The target is the BRCT domain of human DNA ligase 4: KISNIFEDVEFCVMSGTDSQPKPDLENRIAEFGGYIVQNPGPDTYCVIAGSENIRVKNIILSNKHDVVKPAWLLECFKTKSFVPWQPRFM

The starting antibody Fv, with its heavy chain (HC) and light chain (LC) each numbered sequentially, is: VH: QVQLVQSGAEVKKPGSSVKVSCKASGYTFTYGPISWVRQAPGQGLEWMGRINPSRGTTNYAQKFQGRVTITADKSTSTAYMELSSLRSEDTAVYYCARPARSIVNIDVLAYWGQGTTVTVSS VL: QSVLTQPPSASGTPGQRVTISCSGSSSNIGDNYVNWYQQLPGTAPKLLIYDNNKRARGVPDRFSGSKSGTSASLAISGLQSEDEADYYCAAWDASLDAYVFGGGIKLTVL

Co-folded model of the target and the binder:
């Protein structure tokens, strides 16, 4: 156990980066109390995307979910706090 | 020990409804969704839908949209699946299933009820 | 028709390695993790493999899963008589917004 800042918070990780692959991000989310779905739904807090693909583009265009870069997660992990959205993370 | 215990077998006539219960124990009831999956005799598994018991939100497979209603009662740790306008092809075993806390991906159906046989005959 | 395609049956003899296939599309297996379920005769399904290749609690290491492109495989090494069961692949399908199963494959141990 590292933290519970994401307790009961649902994420969808669509992609990572070369240095932060999707499975590694998902495992870290779990260590901080969160859980993962493979497709975003009405209970999904945000979608994490490190790289663009057609699925990510469609979610951005639909405007149904906030799409956030892995850098946001890394800042949350580092500070052990729920960091507010900022343009550099989106 | 996580358990999902379902209600007993039902015999129904075409055009009626059935409501199957699934009582959960051994974990926090509001963690993750509860799914319903059916299996007609000699056939494969068919996902019907799920409910998030914490928020009450539902997601139904398109085939069952308009006929299925999935609900949850937090006070009794029980989920329900109601299927209306029954037809003979709805004869099946109905299962509830849900994720495990040890598995981060909550789409995964880690625990299953024993199944409830619903027979629809005229 | 099942969204995920599996052959209807397979067979093997004790000690053999068998491979069970599952074919899908970019909206399911291509983009999402594959899970595998075992159903012994007369029983509820049980989780066998999750997230492509992770074994569920209590599953022997002779069961392994893999995924390539839009296809997935379940391999069973050292086949035993108790492995005689139906095996289902499953994944979330983003286009259908639903969890989907393969049609199932009946494995017979001769």
């Amino acid at each position: 156990k590292i933290s519970n800042i994401f307790e009961d918070v649902e994420f969808c990780v669509m992609s990572g980066t070369d240095s932060q692959p999707k499975p590694d991000l998902e495992n870290r989310i779990a260590e901080f109390g969160g859980y993962i779905v493979q497709n975003p739904g009405p209970d999904t807090y945000c979608v994490i995307a490190g790289s663009e693909n057609i699925r990510v583009k469609n979610i951005i265009l639909s405007n149904k979910h906030d799409v956030v870069k892995p850098a946001w997660l890394l800042e949350c992990f580092k500070t052990k706090s729920f960091v507010p959205w900022q343009p550099r993370f989106m | 020990q996580v358990q999902l215990v379902q209600s007993g077998a039902e015999v129904k006539k075409p055009g009626s409804s059935v409501k199957v219960s699934c009582k959960a124990s051994g974990y926090t009831f509001t963690y993750g969704p509860i799914s319903w999956v059916r299996q007609a005799p000699g056939q494969g598994l068919e996902w019907m839908g799920r409910i998030n018991p914490s928020r009450g939100t539902t997601n139904y497979a398109q085939k069952f949209q308009g006929r299925v209603t999935i609900t949850a009662d937090k006070s009794t740790s029980t989920a329900y699946m109601e299927l209306s306008s029954l037809r003979s092809e709805d004869t099946a075993v109905y299962y509830c299933a849900r994720p495990a806390r040890s598995i981060v991906n909550i789409d995964v159906l880690a625990y299953w009820g024993q199944g409830t046989t619903v027979t629809v005959s005229s | 028709q099942s969204v995920l395609t599996q052959p209807p049956s397979a067979s093997g003899t004790p000690g053999q390695r068998v491979t069970i296939s599952c074919s899908g599309s970019s909206s399911n297996i291509g983009d999402n993790y594959v899970n595998w379920y075992q159903q012994l005769p007369g029983t509820a399904p049980k989780l066998l493999i999750y997230d492509n290749n992770k074994r569920a609690r209590g599953v022997p290491d002779r069961f392994s899963g893999s995924k390539s492109g839009t296809s997935a495989s379940l391999a069973i090494s050292g086949l035993q008589s108790e492995d005689e069961a139906d095996y289902y692949c499953a994944a979330w399908d983003a286009s259908l917004d639903a969890y989907v199963f393969g049609g199932g494959i009946k494995l017979t141990v001769l």

All structures and binding outcomes here are predictions, with no measurements behind them.

## Variant 1: CDR-L1

What does LC Y33P do to the starting design, our first baseline? The model finds it less likely to bind. LC Tyr33 rests against target Lys22, Glu26 and Gln38 and hydrogen-bonds to Glu26. Proline lacks the aromatic ring and hydroxyl and restricts the backbone, any of which could matter, but the variant has no reliable pose to inspect.

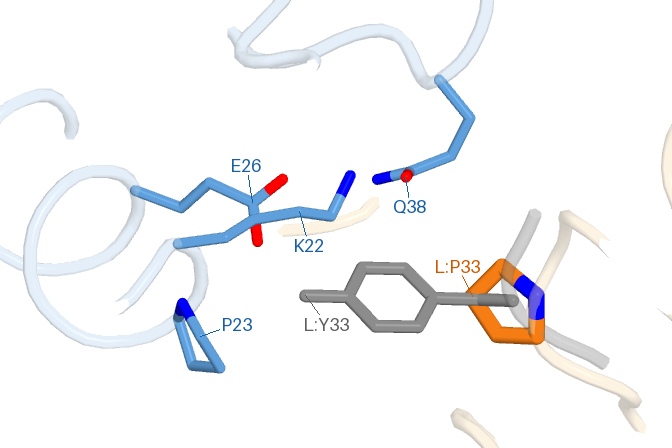
LC Y33P near target Lys22, Glu26 and Gln38, with the old side chain gray, the new one orange and target residues blue. Here and below, any dashes link polar atoms that lie close in one sampled model; the text goes by what most predictions agree on, which may be fewer bonds.

## Variant 2: CDR-H2 and CDR-H3

How do two new aromatics, HC R50Y + N105W, fare? They score below the baseline. HC Arg50 only grazes target Val37, while HC Asn105 lies against target Gln38. The new complex cannot be placed with confidence, so the cause stays open.

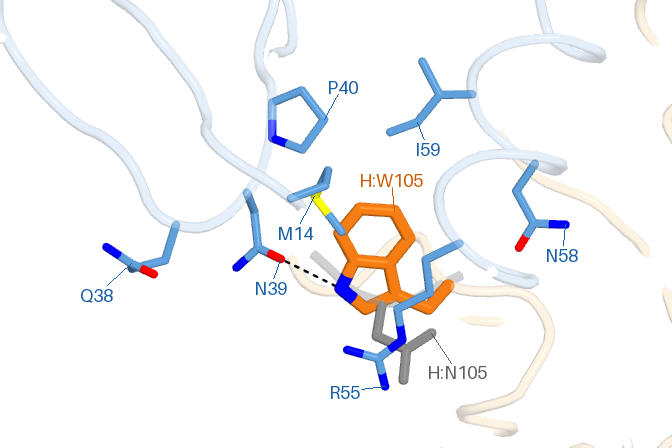
HC N105W near target Gln38, Asn39 and Arg55, with the old binder laid onto the new pose.

## Variant 3: CDR-H2

What about HC R50L alone? It is probably less likely to bind, by the model, and is not kept. The pose is again uncertain. The faint touch of HC Arg50 on target Val37 explains little, so the arginine may instead support the antibody's own loops.

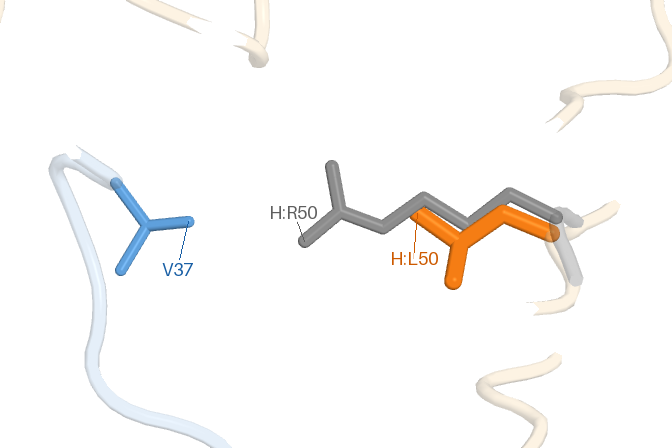
HC R50L beside target Val37.

## Variant 4: CDR-L1

What follows when LC D31Y trades an acid for an aromatic ring? The variant scores above the baseline and replaces it. Both residues sit against target Arg55, so the contacts do not explain the gain. The aspartate forms no salt bridge there, and a larger, neutral side chain may lie more comfortably along the arginine.

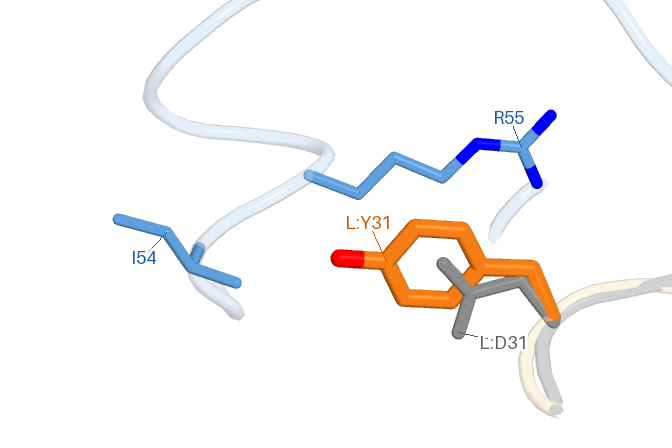
LC D31Y beside target Ile54 and Arg55.

## Variant 5: CDR-H3

Does trimming a side chain with HC V104A help or hurt? By the model, binding becomes more likely, and the mutation is carried forward. HC Val104 presses on target Ala30 and Ile36. Alanine gives up that packing but retains the backbone hydrogen bond with Ile36. Perhaps the main-chain pairing is what counts, and a small side chain accommodates it more easily.

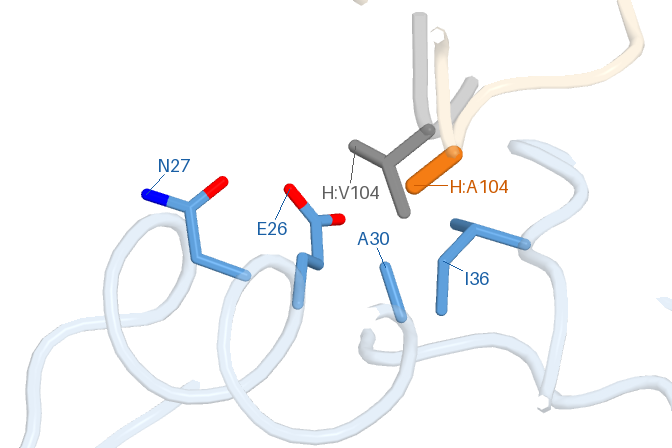
HC V104A near target Ala30 and Ile36.

## Variant 6: CDR-H2 and CDR-H3

Where does HC R55H + D107G land? It scores far below the baseline. HC His55 meets target Asp43 as the arginine does, but HC Gly107 loses the aspartate's hydrogen bond to the backbone of target Gln38 and only brushes Ile36.

HC Asn105 also leaves target Gln38, and LC Asp97 loses its hydrogen bond to target Asn39. New contacts from HC Ala104 to target Ala30 and LC Asn32 to target Asn39 evidently do not compensate. Glycine may loosen the loop, though neither mutation is tested alone.

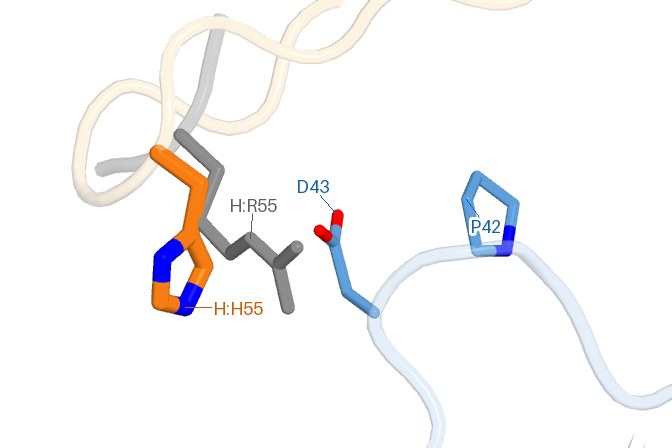
HC R55H beside target Pro42 and Asp43.

## Variant 7: CDR-H2 and CDR-L3

What comes of HC S54K + LC W92T? The model rates this pair far more likely to bind, and both join the baseline. HC Ser54 has no lasting target contact, whereas the longer, positive lysine forms a salt bridge with target Asp8. LC Trp92 leans on target Asn39, while the smaller threonine meets Gln38. LC Asn32 also gains a hydrogen bond to target Arg55. Charge pairing and a better local fit may both contribute, but their shares cannot be separated.

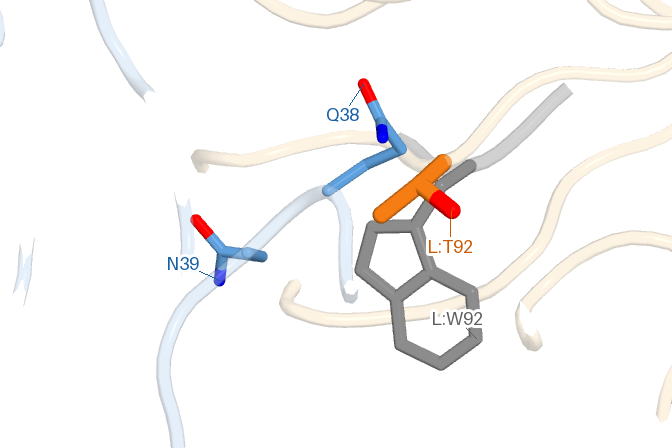
LC W92T beside target Gln38 and Asn39.

## Variant 8: CDR-L1

How does replacing two tyrosines, LC Y31Q + Y33K, turn out? It falls far below the baseline. The local contacts look attractive: LC Gln31 adds hydrogen bonds to target Arg55 and Lys22, and LC Lys33 forms a salt bridge with target Glu26 while staying on Gln38.

However, the packing of LC Tyr33 against target Lys22 and Glu26 is gone. HC Arg55 and Thr57 stop packing against target Asp43, and the salt bridge to target Asp8 passes from HC Lys54 to HC Arg101. This suggests that the binder shifts, at a cost the new bonds do not repay.

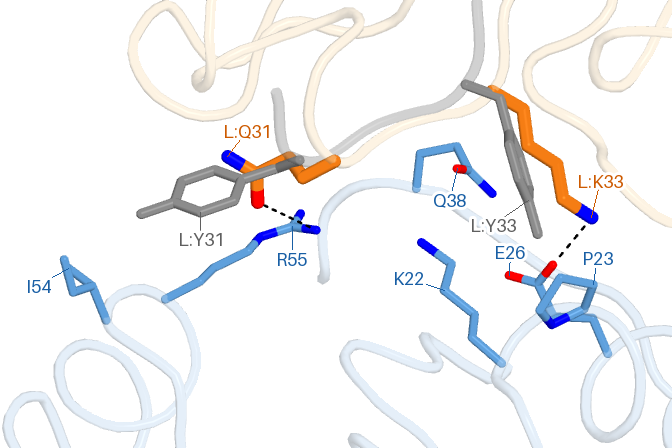
LC Y31Q + Y33K near target Lys22, Glu26, Gln38 and Arg55.

## Variant 9: CDR-L2

Does removing a charge with LC K54Q matter? The variant scores about level with the baseline, which stands. LC Lys54 scarcely reaches target Asn27, and glutamine makes no steady contact, as fits a peripheral position. A new hydrogen bond from HC Arg55 to the backbone of target Asp43 brings no evident benefit.

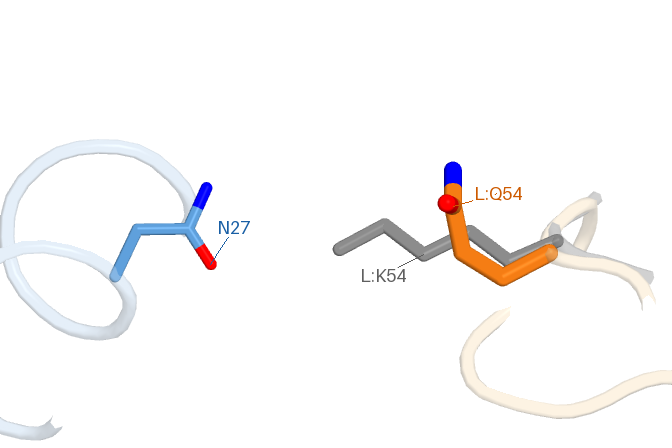
LC K54Q near target Asn27.

## Variant 10: CDR-H2 and CDR-L3

What happens with HC K54S + LC A94Y? Predicted binding becomes less likely, so the pair is dropped. LC Tyr94 settles against target Asn39 and Arg55, which alanine only skims, and LC Tyr31 gains contact with target Asn53 and Ile54. But HC Ser54 forfeits the salt bridge to target Asp8, and LC Asn32 comes off target Gln38. The lost bridge is a plausible cause, although the added bulk could also be responsible.

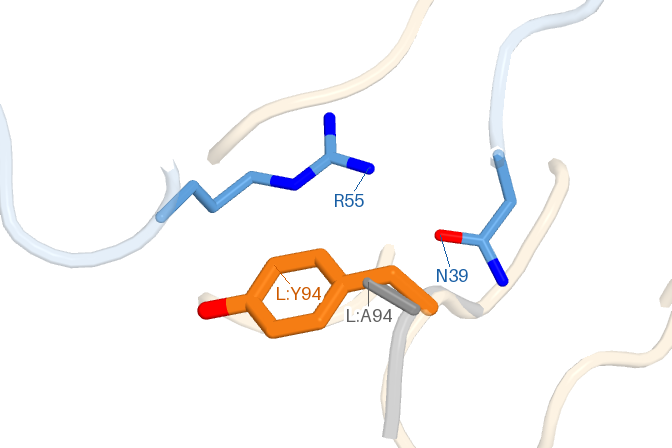
LC A94Y beside target Asn39 and Arg55.

## Variant 11: CDR-L1

What does LC Y31Q do by itself? The model finds it about as likely to bind, and tyrosine stays. Glutamine preserves the packing against target Arg55 and adds a hydrogen bond to it, so a ring seems unnecessary here. This points to LC Y33K, alone or in combination, as the source of the large drop in variant 8.

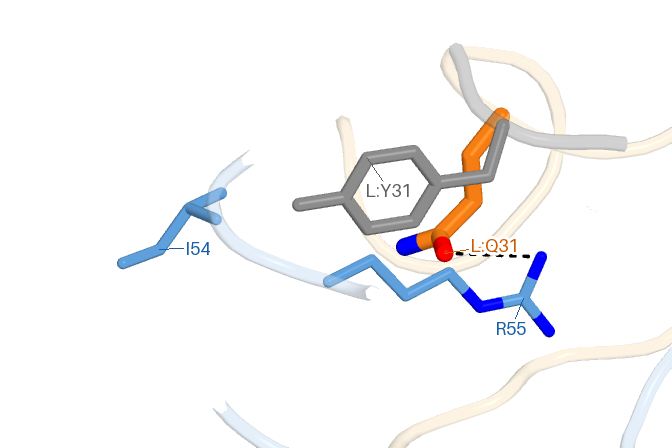
LC Y31Q beside target Ile54 and Arg55.

## Variant 12: CDR-H3

How does the shorter, neutral side chain of HC R101N compare? It scores much the same and is not adopted. HC Arg101 hardly touches target Glu7, and asparagine finds no stable partner, so there seems little to lose. HC Tyr31 gains a hydrogen bond to target Tyr35 and HC Asn52 packs against target Asp43, without changing the outcome.

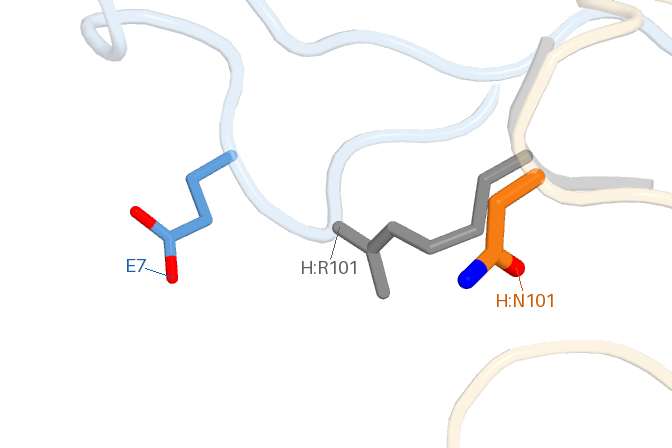
HC R101N near target Glu7.

## Variant 13: CDR-L2

What is the effect of LC K54S? The prediction is essentially unchanged, and the baseline holds. Serine loses the lysine's glancing contact with target Asn27, suggesting, as glutamine does, that this contact contributes little.

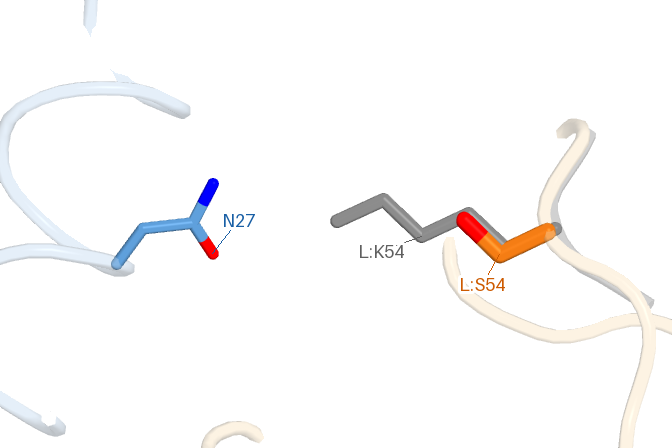
LC K54S near target Asn27.

## Variant 14: CDR-H3

What does removing one carbon with HC I106V do? The variant scores slightly above the baseline and takes its place. Like isoleucine, valine lies against target Tyr35 and makes a backbone hydrogen bond with Ile36. It gives up packing on target Val37, while HC Lys54 adds packing on target Asp8. The smaller side chain may let the loops seat a little better.

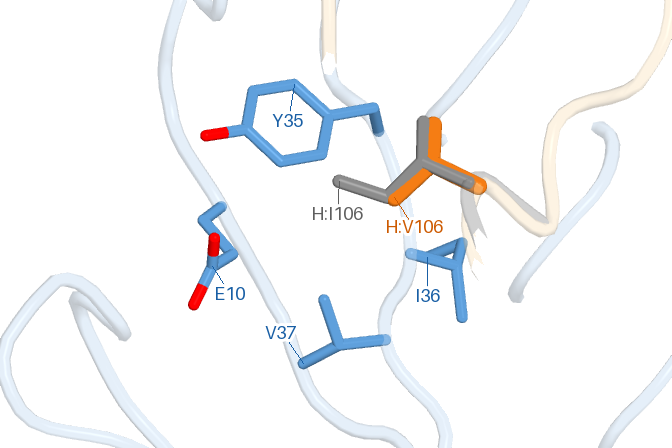
HC I106V near target Tyr35, Ile36 and Val37.

## The resulting design

The best design overall carries HC S54K + V104A + I106V and LC D31Y + W92T, and it scores far above the start with a confidently predicted interface: VH: QVQLVQSGAEVKKPGSSVKVSCKASGYTFTYGPISWVRQAPGQGLEWMGRINPKRGTTNYAQKFQGRVTITADKSTSTAYMELSSLRSEDTAVYYCARPARSIANVDVLAYWGQGTTVTVSS VL: QSVLTQPPSASGTPGQRVTISCSGSSSNIGYNYVNWYQQLPGTAPKLLIYDNNKRARGVPDRFSGSKSGTSASLAISGLQSEDEADYYCAATDASLDAYVFGGGIKLTVL

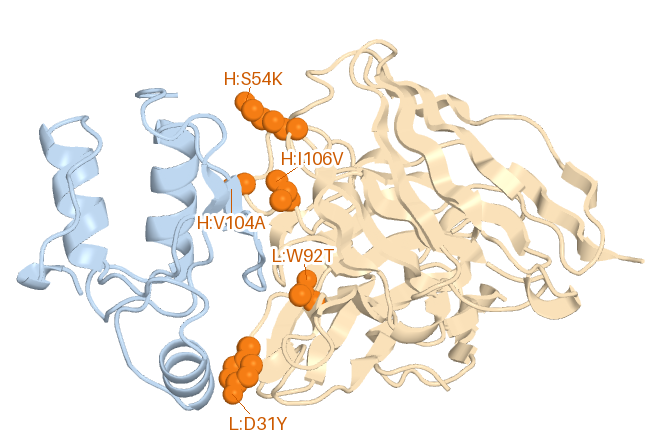
The final complex, with the target pale blue, the binder pale orange and the mutated side chains as orange spheres.

The predictions favor a binder that pairs its backbone with target Ile36 through compact hydrophobic residues, alanine at HC 104 and, by a slight margin, valine at HC 106. They favor tyrosine at LC 33 against target Lys22, Glu26 and Gln38, and a sizeable neutral residue, tyrosine or glutamine, at LC 31 against target Arg55.

HC Lys54, reaching target Asp8, and LC Thr92, on target Gln38, are favored as a pair. Polar side chains complete the modelled interface: HC Asn52 and Thr57 bond to target Asp43, HC Asp107 to the backbone of target Gln38, and LC Asp97 to target Asn39. LC 54 and HC 101 tolerate the substitutions tried.

The predictions disfavor proline or lysine at LC 33, probably leucine at HC 50, and the pairs HC R50Y + N105W, HC R55H + D107G and HC K54S + LC A94Y. They also caution against gaining contacts at one site while giving up established ones elsewhere.